# Reading a minibinder interface on a DUF1722 protein

Our starting design is a minibinder of three helices, resting its second and third against a helical face of the target, a DUF1722 domain-containing protein from Clostridium novyi. The structures are models, so take every effect on binding as a prediction.

Here is the target: MLEVKDKEISAIKCTKVLNSIDLEDNKKNLIIKEQLEKYKYLVMERGLEFYTKLIERFTDSYDVIGFYEFIDEVLRENIKEKDFIKTFNEIWKDFNDEVTEAEHKQILKLINNDLDYKKVKEKLRKLAIKYHIKSMETSYYFYY

And here is the starting binder: MFEEIIEFLEELDGSGPSSEDKKAARRAYRYFRREFREQAKRNPDWSREELEEFFDEIEERMIEKAEKLMK

Structure prediction before any mutation:
């Protein structure tokens, strides 16, 4: 499962980089905009500063290779608890009106008791599928 | 795996018109090479044959693009 997604993600990055070589600038920017949305929470959980830099440098950029170089560099950074929790709160805005009170309490217990990022992400993944949370269905968040 | 093609691209950079696209191709090739190395490190239990097959395909497509850029 994770191995398959790592290969799929690597294939997507390399294919987009390859295809961008001879594309017009507006089409290069469309690639960046689409891919930026898929990576935003992964970048955000490494730090809001990285997310701010991502938006500032790449929203109007044509540098597809530079975009992926930046993403790759950020994703090698460690995740700090405070940044993970801030990112969770942003993600949870899309879940809050869909989940039951019991489901809400379950995930809060995971966050408040010996926080394990993998357990929280797995719970979010299951809830996103159950409730068809579109922002998460198109995101790479659960593949990292 | 990418040694022959990177040497080829370096020779082209020194000689070519339309150098903007050739520089982009060379930069892309360096990115692919880095990605291969990182994936191999990150997933030591992955099938090496699968990784090599994927990046061989990328190499073939790079050669095709480089040949078009020479025209």
């Amino acid at each position: 499962m994770l191995e398959v997604k790592d290969k799929e993600i690597s294939a997507i990055k390399c294919t987009k980089v390859l295809n961008s070589i001879d594309l017009e600038d507006n089409k290069k920017n469309l690639i960046i905009k689409e891919q930026l949305e898929k990576y935003k929470y992964l970048v955000m959980e490494r730090g809001l500063e990285f997310y701010t830099k991502l938006i500032e440098r790449f929203t109007d950029s044509y540098d597809v290779i530079g975009f992926y170089e930046f993403i790759d560099e950020v994703l090698r950074e460690n995740i700090k608890e405070k940044d993970f929790i801030k990112t969770f709160n942003e993600i949870w805005k899309d879940f809050n009106d869909e989940v039951t009170e019991a489901e809400h309490k379950q995930i809060l217990k995971l966050i408040n008791n010996d926080l394990d990022y993998k357990k929280v992400k797995e719970k979010l993944r299951k809830l996103a599928i159950k409730y068809h949370i579109k922002s998460m269905e198109t995101s790479y968040y659960f593949y990292y | 795996m990418f040694e022959e093609i990177i040497e080829f691209l370096e020779e082209l950079d020194g000689s070519g018109p339309s150098s903007e696209d050739k520089k982009a191709a060379r930069r892309a090739y360096r990115y692919f090479r880095r990605e291969f190395r990182e994936q191999a490190k990150r997933n030591p239990d992955w099938s090496r044959e699968e990784l090599e097959e994927f990046f061989d395909e990328i190499e073939e497509r790079m050669i095709e693009k480089a040949e078009k850029l020479m025209k």

In the middle, the binder's Tyr31, Phe32, Ile58 and Met62 cover a hydrophobic strip made of the target's Cys14, Val17, Leu18 and Ile21. Alongside, the binder's Arg27 and Arg34 meet acidic side chains, and its Lys65 reaches the target's Asp22. At the far end, the loop between helices 2 and 3 approaches the target's Asp6 and Lys7.

Each step makes substitutions in the best binder so far, which we call the baseline, and is judged against it.

## The hydrophobic strip and its borders

With p.Ala25Phe, the binder is predicted to bind the target more tightly. Both side chains, on helix 2, touch the target's Ile21, but the ring offers much more nonpolar surface. That probably explains the gain, even though the binder's Met62 gives up its own contact with Ile21. We carry Phe25 forward.

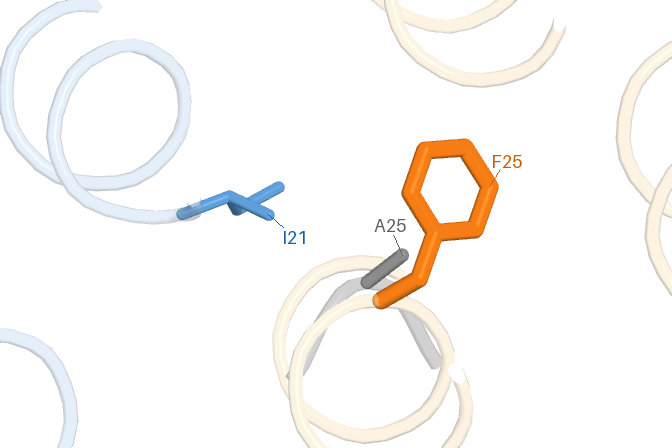
Here is p.Ala25Phe beside the target's Ile21, with the old side chain gray, the new one orange and target residues blue. The close-ups each come from a single predicted structure, whose polar contacts are dashed; the text goes by what most predictions agree on, which may be fewer bonds.

Following p.Asp45Gly, the binder is expected to bind about as strongly as before. In this baseline, neither aspartate nor glycine at this loop position makes a lasting contact with the target, so there seems little to lose. Asp45 stays.

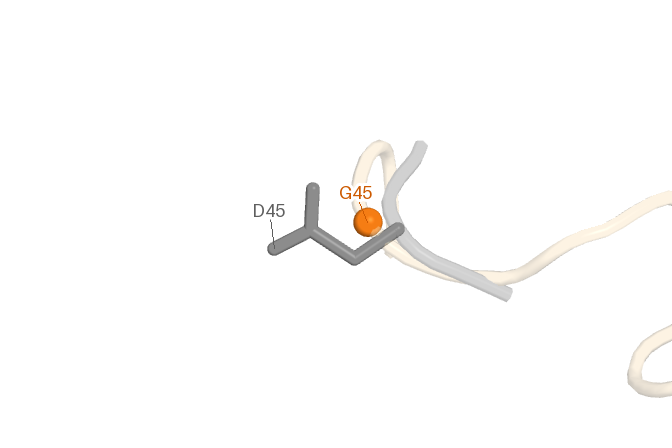
This is p.Asp45Gly, with no target residue close enough to draw.

The binder bearing p.Arg34Asn engages the target about as tightly as the baseline does, by prediction. Arg34, on helix 2, forms a salt bridge with the target's Glu69, which the shorter, neutral asparagine gives up. Elsewhere, the binder's Trp46 gains contact with the target's Glu3, and Met62 leaves the target's Leu18. The bridge looks dispensable, but with no gain, we keep arginine.

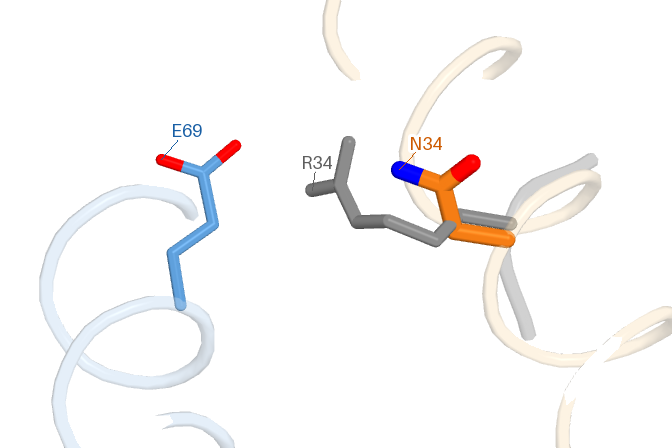
We see p.Arg34Asn near the target's Glu69.

The p.Lys65Asn variant shows poorer predicted binding. Lysine does two jobs from helix 3: its carbon chain lies against the target's Leu18 and Ile21, and its charged tip pairs with Asp22. Asparagine merely grazes Leu18, presumably lacking both the reach and the charge. Lys65 stays.

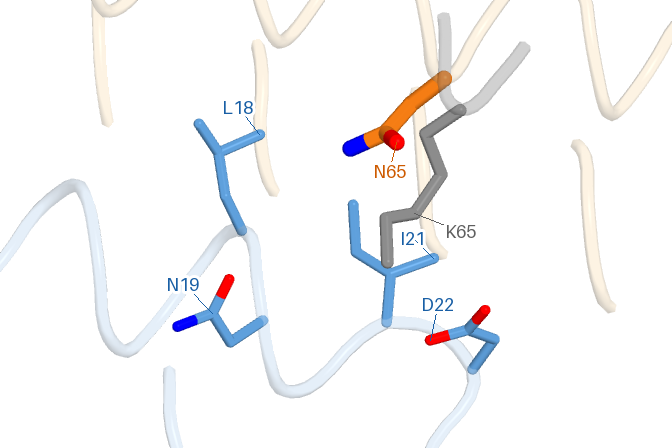
The target's Leu18, Asn19, Ile21 and Asp22 surround p.Lys65Asn.

Now take p.Arg27Leu with p.Phe32Glu: together they greatly weaken predicted affinity, and the model cannot place the binder reliably. In the baseline, Arg27 bridges to the target's Asp63 and Glu69 and leans on Ile65, while Phe32 covers Cys14, Val17 and Leu18. Leucine cannot form those bridges, and glutamate would bring a charge onto a greasy surface. Either could be costly, and this step cannot separate them. We keep neither.

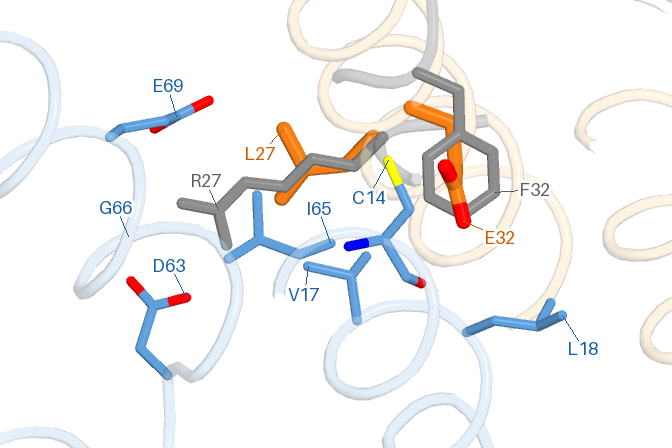
Laid onto the earlier pose, p.Arg27Leu and p.Phe32Glu face target residues including Cys14, Val17, Leu18, Asp63 and Glu69.

## Around the target's Lys7, and out on helix 1

With p.Phe54Asp in place, computed binding stays about level. The ring on helix 3 rests against the target's Lys7 and Ser10; aspartate still touches Lys7 and adds a salt bridge to it. The binder's Arg42 and Asn43 also gain hydrogen bonds, to the target's Ser10 and Asp6. Polar contacts may be making up for lost packing. We stay with phenylalanine.

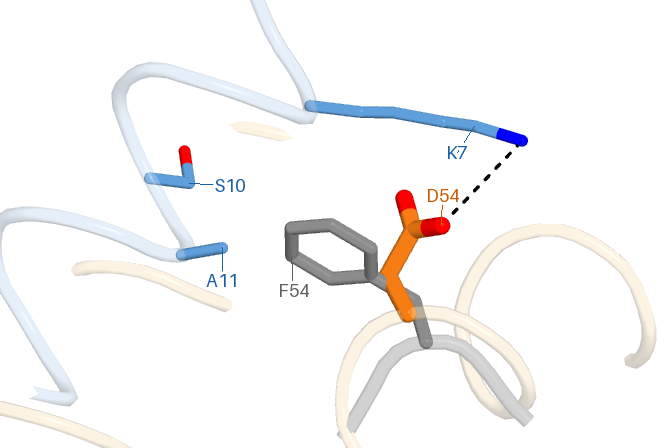
Here p.Phe54Asp sits by the target's Lys7, Ser10 and Ala11.

With p.Gly14Lys, the modeled binder appears to hold the target about as tightly. This position is on helix 1, where neither residue has a settled contact with the target, so the added charge presumably finds no partner there. The baseline is unchanged.

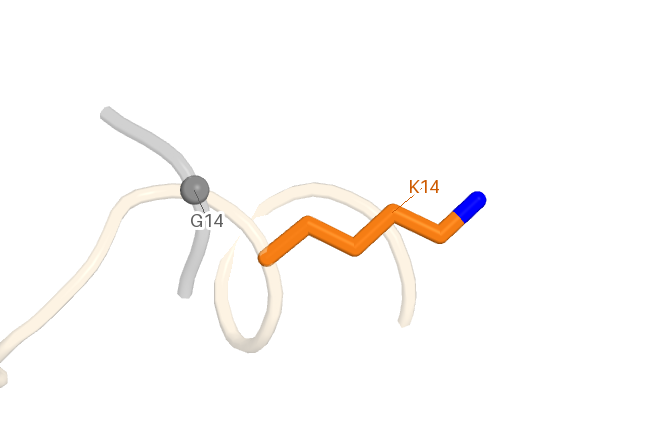
This view of p.Gly14Lys has no target residue within drawing range.

Following p.Gln39Glu, predicted binding is about as strong as before. Glutamine on helix 2 rests against the target's Ser10, whereas glutamate hydrogen-bonds to it, as does the binder's Arg42. A hydrogen bond to the target often just replaces one to water, which may be why nothing is gained. Gln39 stays.

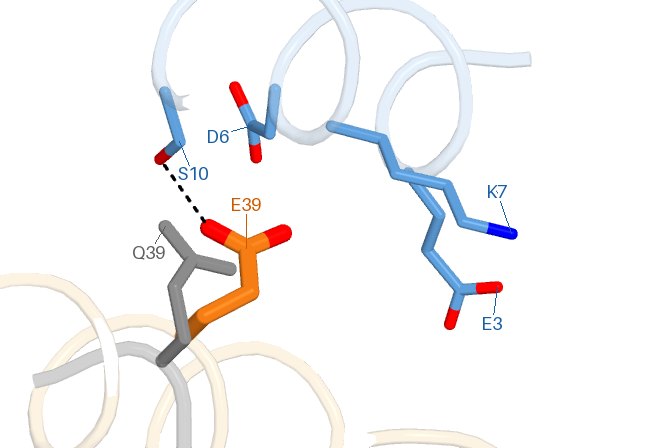
We see p.Gln39Glu with the target's Glu3, Asp6, Lys7 and Ser10.

The binder bearing p.Pro44Phe is predicted to engage the target more tightly than the baseline does. The loop proline has no lasting target contact, and phenylalanine only brushes the target's Val4 and Asp6. So look at its neighbors. The binder's Asp45 now lies against the target's Lys7 and hydrogen-bonds to its backbone, and Glu50 forms a salt bridge with that lysine, while Phe54 lets go of Lys7 and Ser10. Replacing the rigid proline may let the loop settle differently. This becomes our baseline.

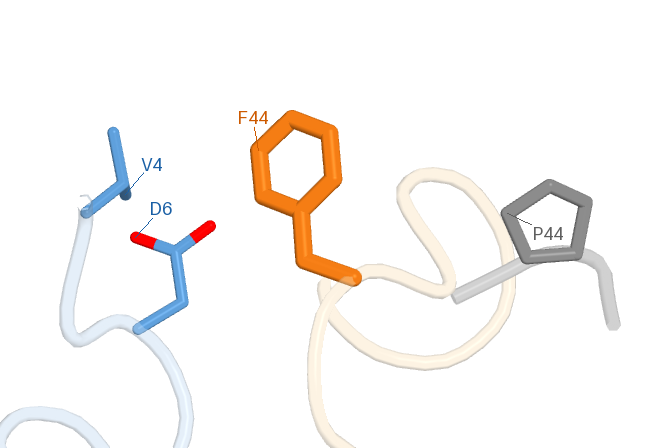
With the old binder laid onto the new pose, p.Pro44Phe appears beside the target's Val4 and Asp6.

## Helix 2 and the acidic patch

The p.Tyr31Gln variant shows far poorer predicted binding, with no dependable docking arrangement. Tyrosine lies against the target's Val17, Ile65, Tyr68 and Glu69, and hydrogen-bonds to Asp72. Glutamine can hydrogen-bond too, but it lacks the broad ring that probably ties these surfaces together. We retain Tyr31.

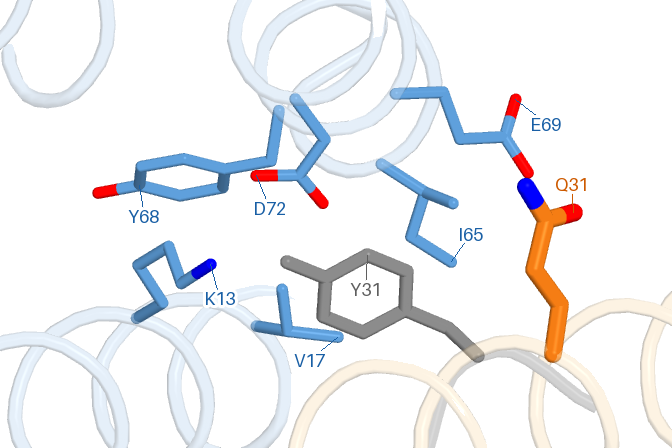
Overlaid on the earlier pose, p.Tyr31Gln sits among the target's Lys13, Val17, Ile65, Tyr68, Glu69 and Asp72.

Consider p.Arg27Ile: it sharply weakens predicted affinity, and the binder's position becomes uncertain. Isoleucine might suit the target's Ile65, but it cannot replace arginine's salt bridges to Asp63 and Glu69. Here the position changes alone, so losing Arg27 could by itself account for the earlier result with leucine, though that does not clear Glu32. Arginine stays.

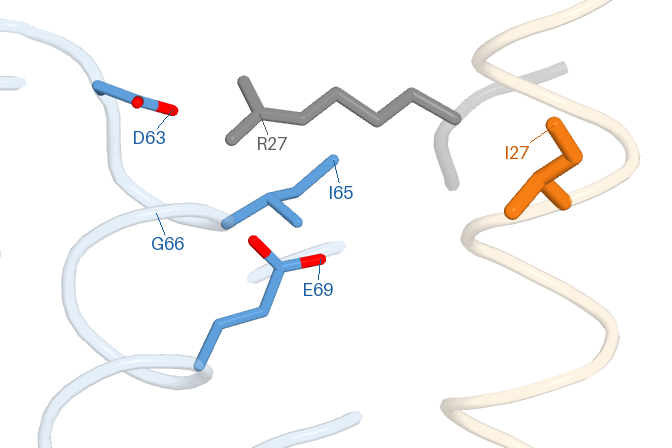
In the earlier pose, the overlaid p.Arg27Ile faces the target's Asp63, Ile65, Gly66 and Glu69.

## The loop and the ends of the interface

With p.Trp46Phe in place, computed binding falls steeply. Both rings touch the target's Lys7, so the direct contact tells us little. But the binder's Asp45 and Glu50 lose their hold on that lysine, and new contacts from Gln39 to the target's Asp6 and Ser10 apparently do not compensate. The larger tryptophan may brace the loop in its arrangement around Lys7. We keep it.

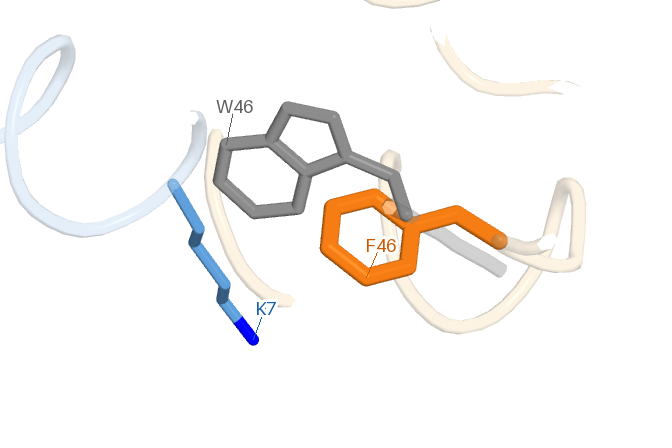
Here is p.Trp46Phe by the target's Lys7, with the old binder laid onto the new pose.

With p.Asp45Pro and p.Lys65Glu, the binder is predicted to bind far less tightly. Proline touches the target's Glu3 and Lys7 but loses aspartate's hydrogen bond to the Lys7 backbone, a bond that was absent when we tried glycine. At the other end, glutamate loses the packing against the target's Leu18 and puts a like charge where the salt bridge to Asp22 was. That fits the result with Asn65, but we cannot divide the blame. Neither substitution is kept.

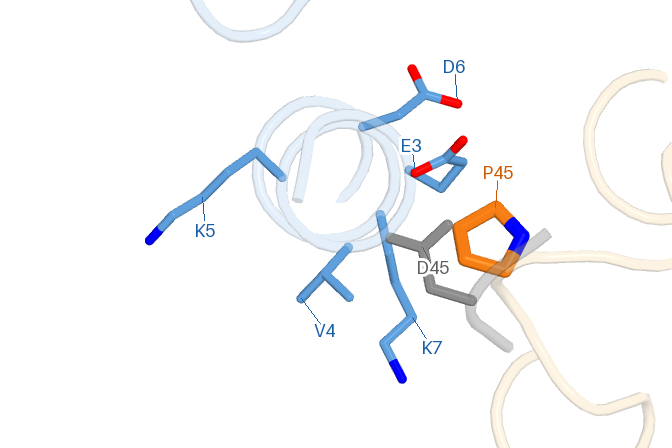
This close-up shows p.Asp45Pro beside the target's Glu3 through Lys7.

## Along helix 2 and across to helix 3

Following p.Phe32Leu, the binder is expected to bind about as strongly as before. Leucine keeps the contacts with the target's Cys14 and Val17, though not Leu18. Meanwhile, the binder's Tyr31 gains a hydrogen bond to the target's Lys13, and Lys65 touches Ile21. A smaller hydrophobic side chain seems sufficient here, but the baseline keeps Phe32.

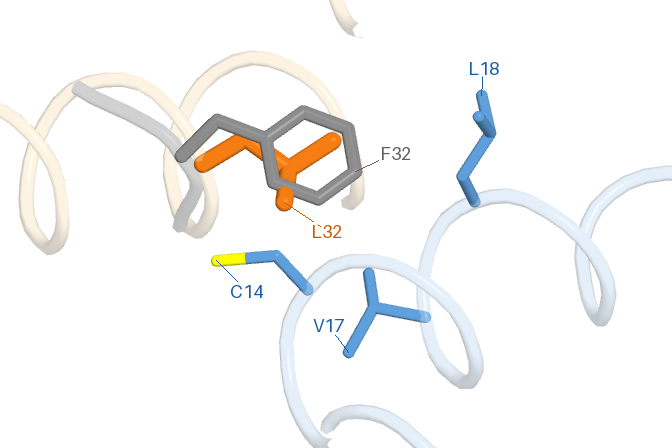
The target's Cys14, Val17 and Leu18 lie next to p.Phe32Leu.

The binder bearing p.Arg27Tyr and p.Ala28Gly engages the target far less tightly than the baseline in the prediction, and no trustworthy pose emerges. Tyrosine lacks the charge for the target's Asp63 and Glu69. Glycine removes the methyl group that touches Ile21 and may loosen the helix. Given the isoleucine result, losing arginine is a likely cause, and glycine's share is unknown. Both are set aside.

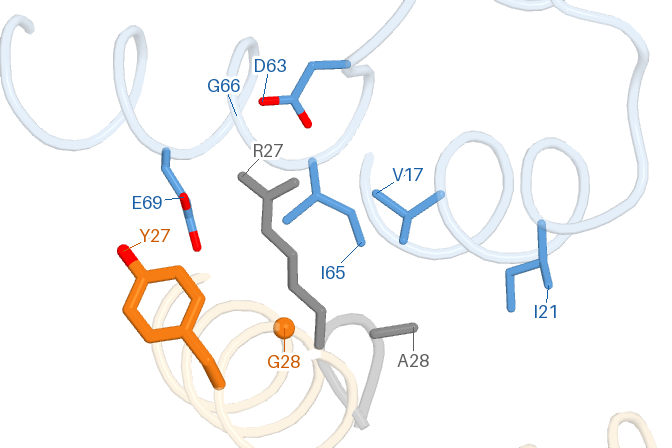
Placed on the earlier pose, p.Arg27Tyr and p.Ala28Gly face target residues including Ile21, Asp63, Ile65 and Glu69.

The p.Arg34Lys variant shows essentially unchanged predicted binding. In this baseline, arginine only skims the target's Glu69. Lysine sits near the target's Arg76, a like charge, at no evident cost. As with asparagine, the position seems to contribute little directly, and Arg34 remains.

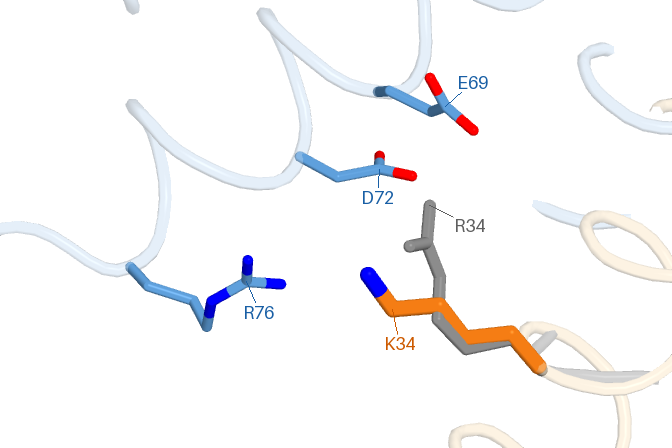
We see p.Arg34Lys with the target's Glu69, Asp72 and Arg76.

Take p.Arg34Phe: it greatly weakens predicted affinity, leaving the binder without a convincing placement. Losing a faint contact with the target's Glu69 does not explain this, especially since neutral asparagine is tolerated. Perhaps a bulky nonpolar ring fits badly along this charged edge. We keep arginine.

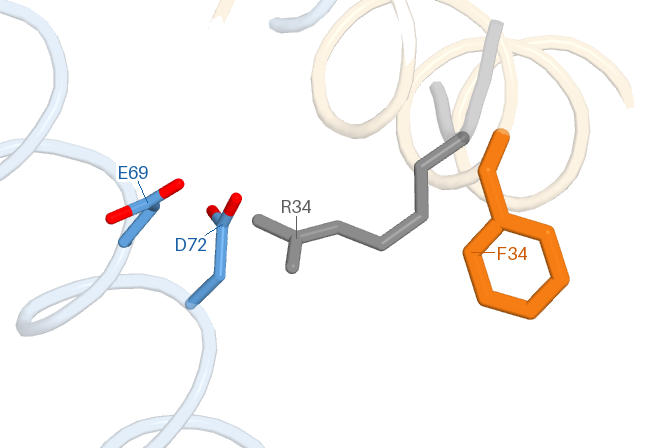
Superimposed on the earlier pose, p.Arg34Phe lies near the target's Glu69 and Asp72.

With p.Ala24Leu and p.Met62Leu in place, computed binding rises. Ala24, on helix 2, has no lasting target contact, whereas leucine reaches the target's Ile21. On helix 3, Leu62 touches the target's Leu18, as methionine does. The binder's Ala28 loses contact with Ile21, and Tyr31 with the target's Ile65. Better coverage of the hydrophobic strip is a plausible reason, but neither substitution is tested alone. We carry both forward.

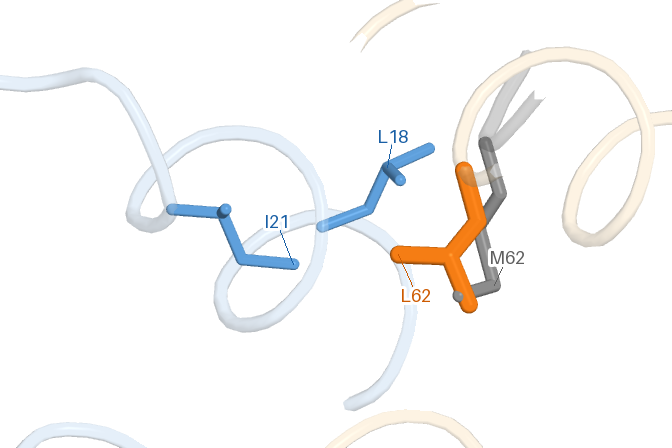
Here is p.Met62Leu beside the target's Leu18 and Ile21.

## The interface as a whole

That baseline is our best design, combining p.Ala24Leu, p.Ala25Phe, p.Pro44Phe and p.Met62Leu. It is predicted to bind far better than the starting design, and its interface is modeled with confidence.

Its sequence is: MFEEIIEFLEELDGSGPSSEDKKLFRRAYRYFRREFREQAKRNFDWSREELEEFFDEIEERLIEKAEKLMK

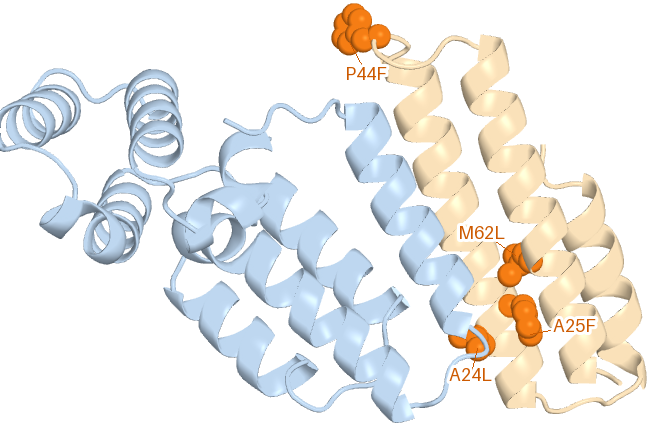
The whole final complex has the target in pale blue, the binder in pale orange and the side chains that differ from the start as orange spheres.

So what does this target want? The predictions favor nonpolar cover along its strip from Cys14 to Ile21, supplied by the binder's Leu24, Phe25, Phe32, Ile58 and Leu62, with leucine also acceptable at 32. They favor Tyr31, whose ring spans the target's Val17 and Tyr68 while its hydroxyl reaches Asp72. They also favor long, positive side chains at two binder positions: Arg27 for the target's Asp63 and Glu69, and Lys65 for its Asp22. In the loop, they prefer phenylalanine to proline at 44 and retain Trp46, with Asp45 and nearby Glu50 holding the target's Lys7.

Binder positions 14, 39 and 54 accept the charged residues tried, without predicted benefit, and 34 accepts asparagine or lysine. What the predictions advise against is removing the charge at 27, shortening Lys65 to a neutral residue, trading away the ring at 31, shrinking Trp46 or putting phenylalanine at 34.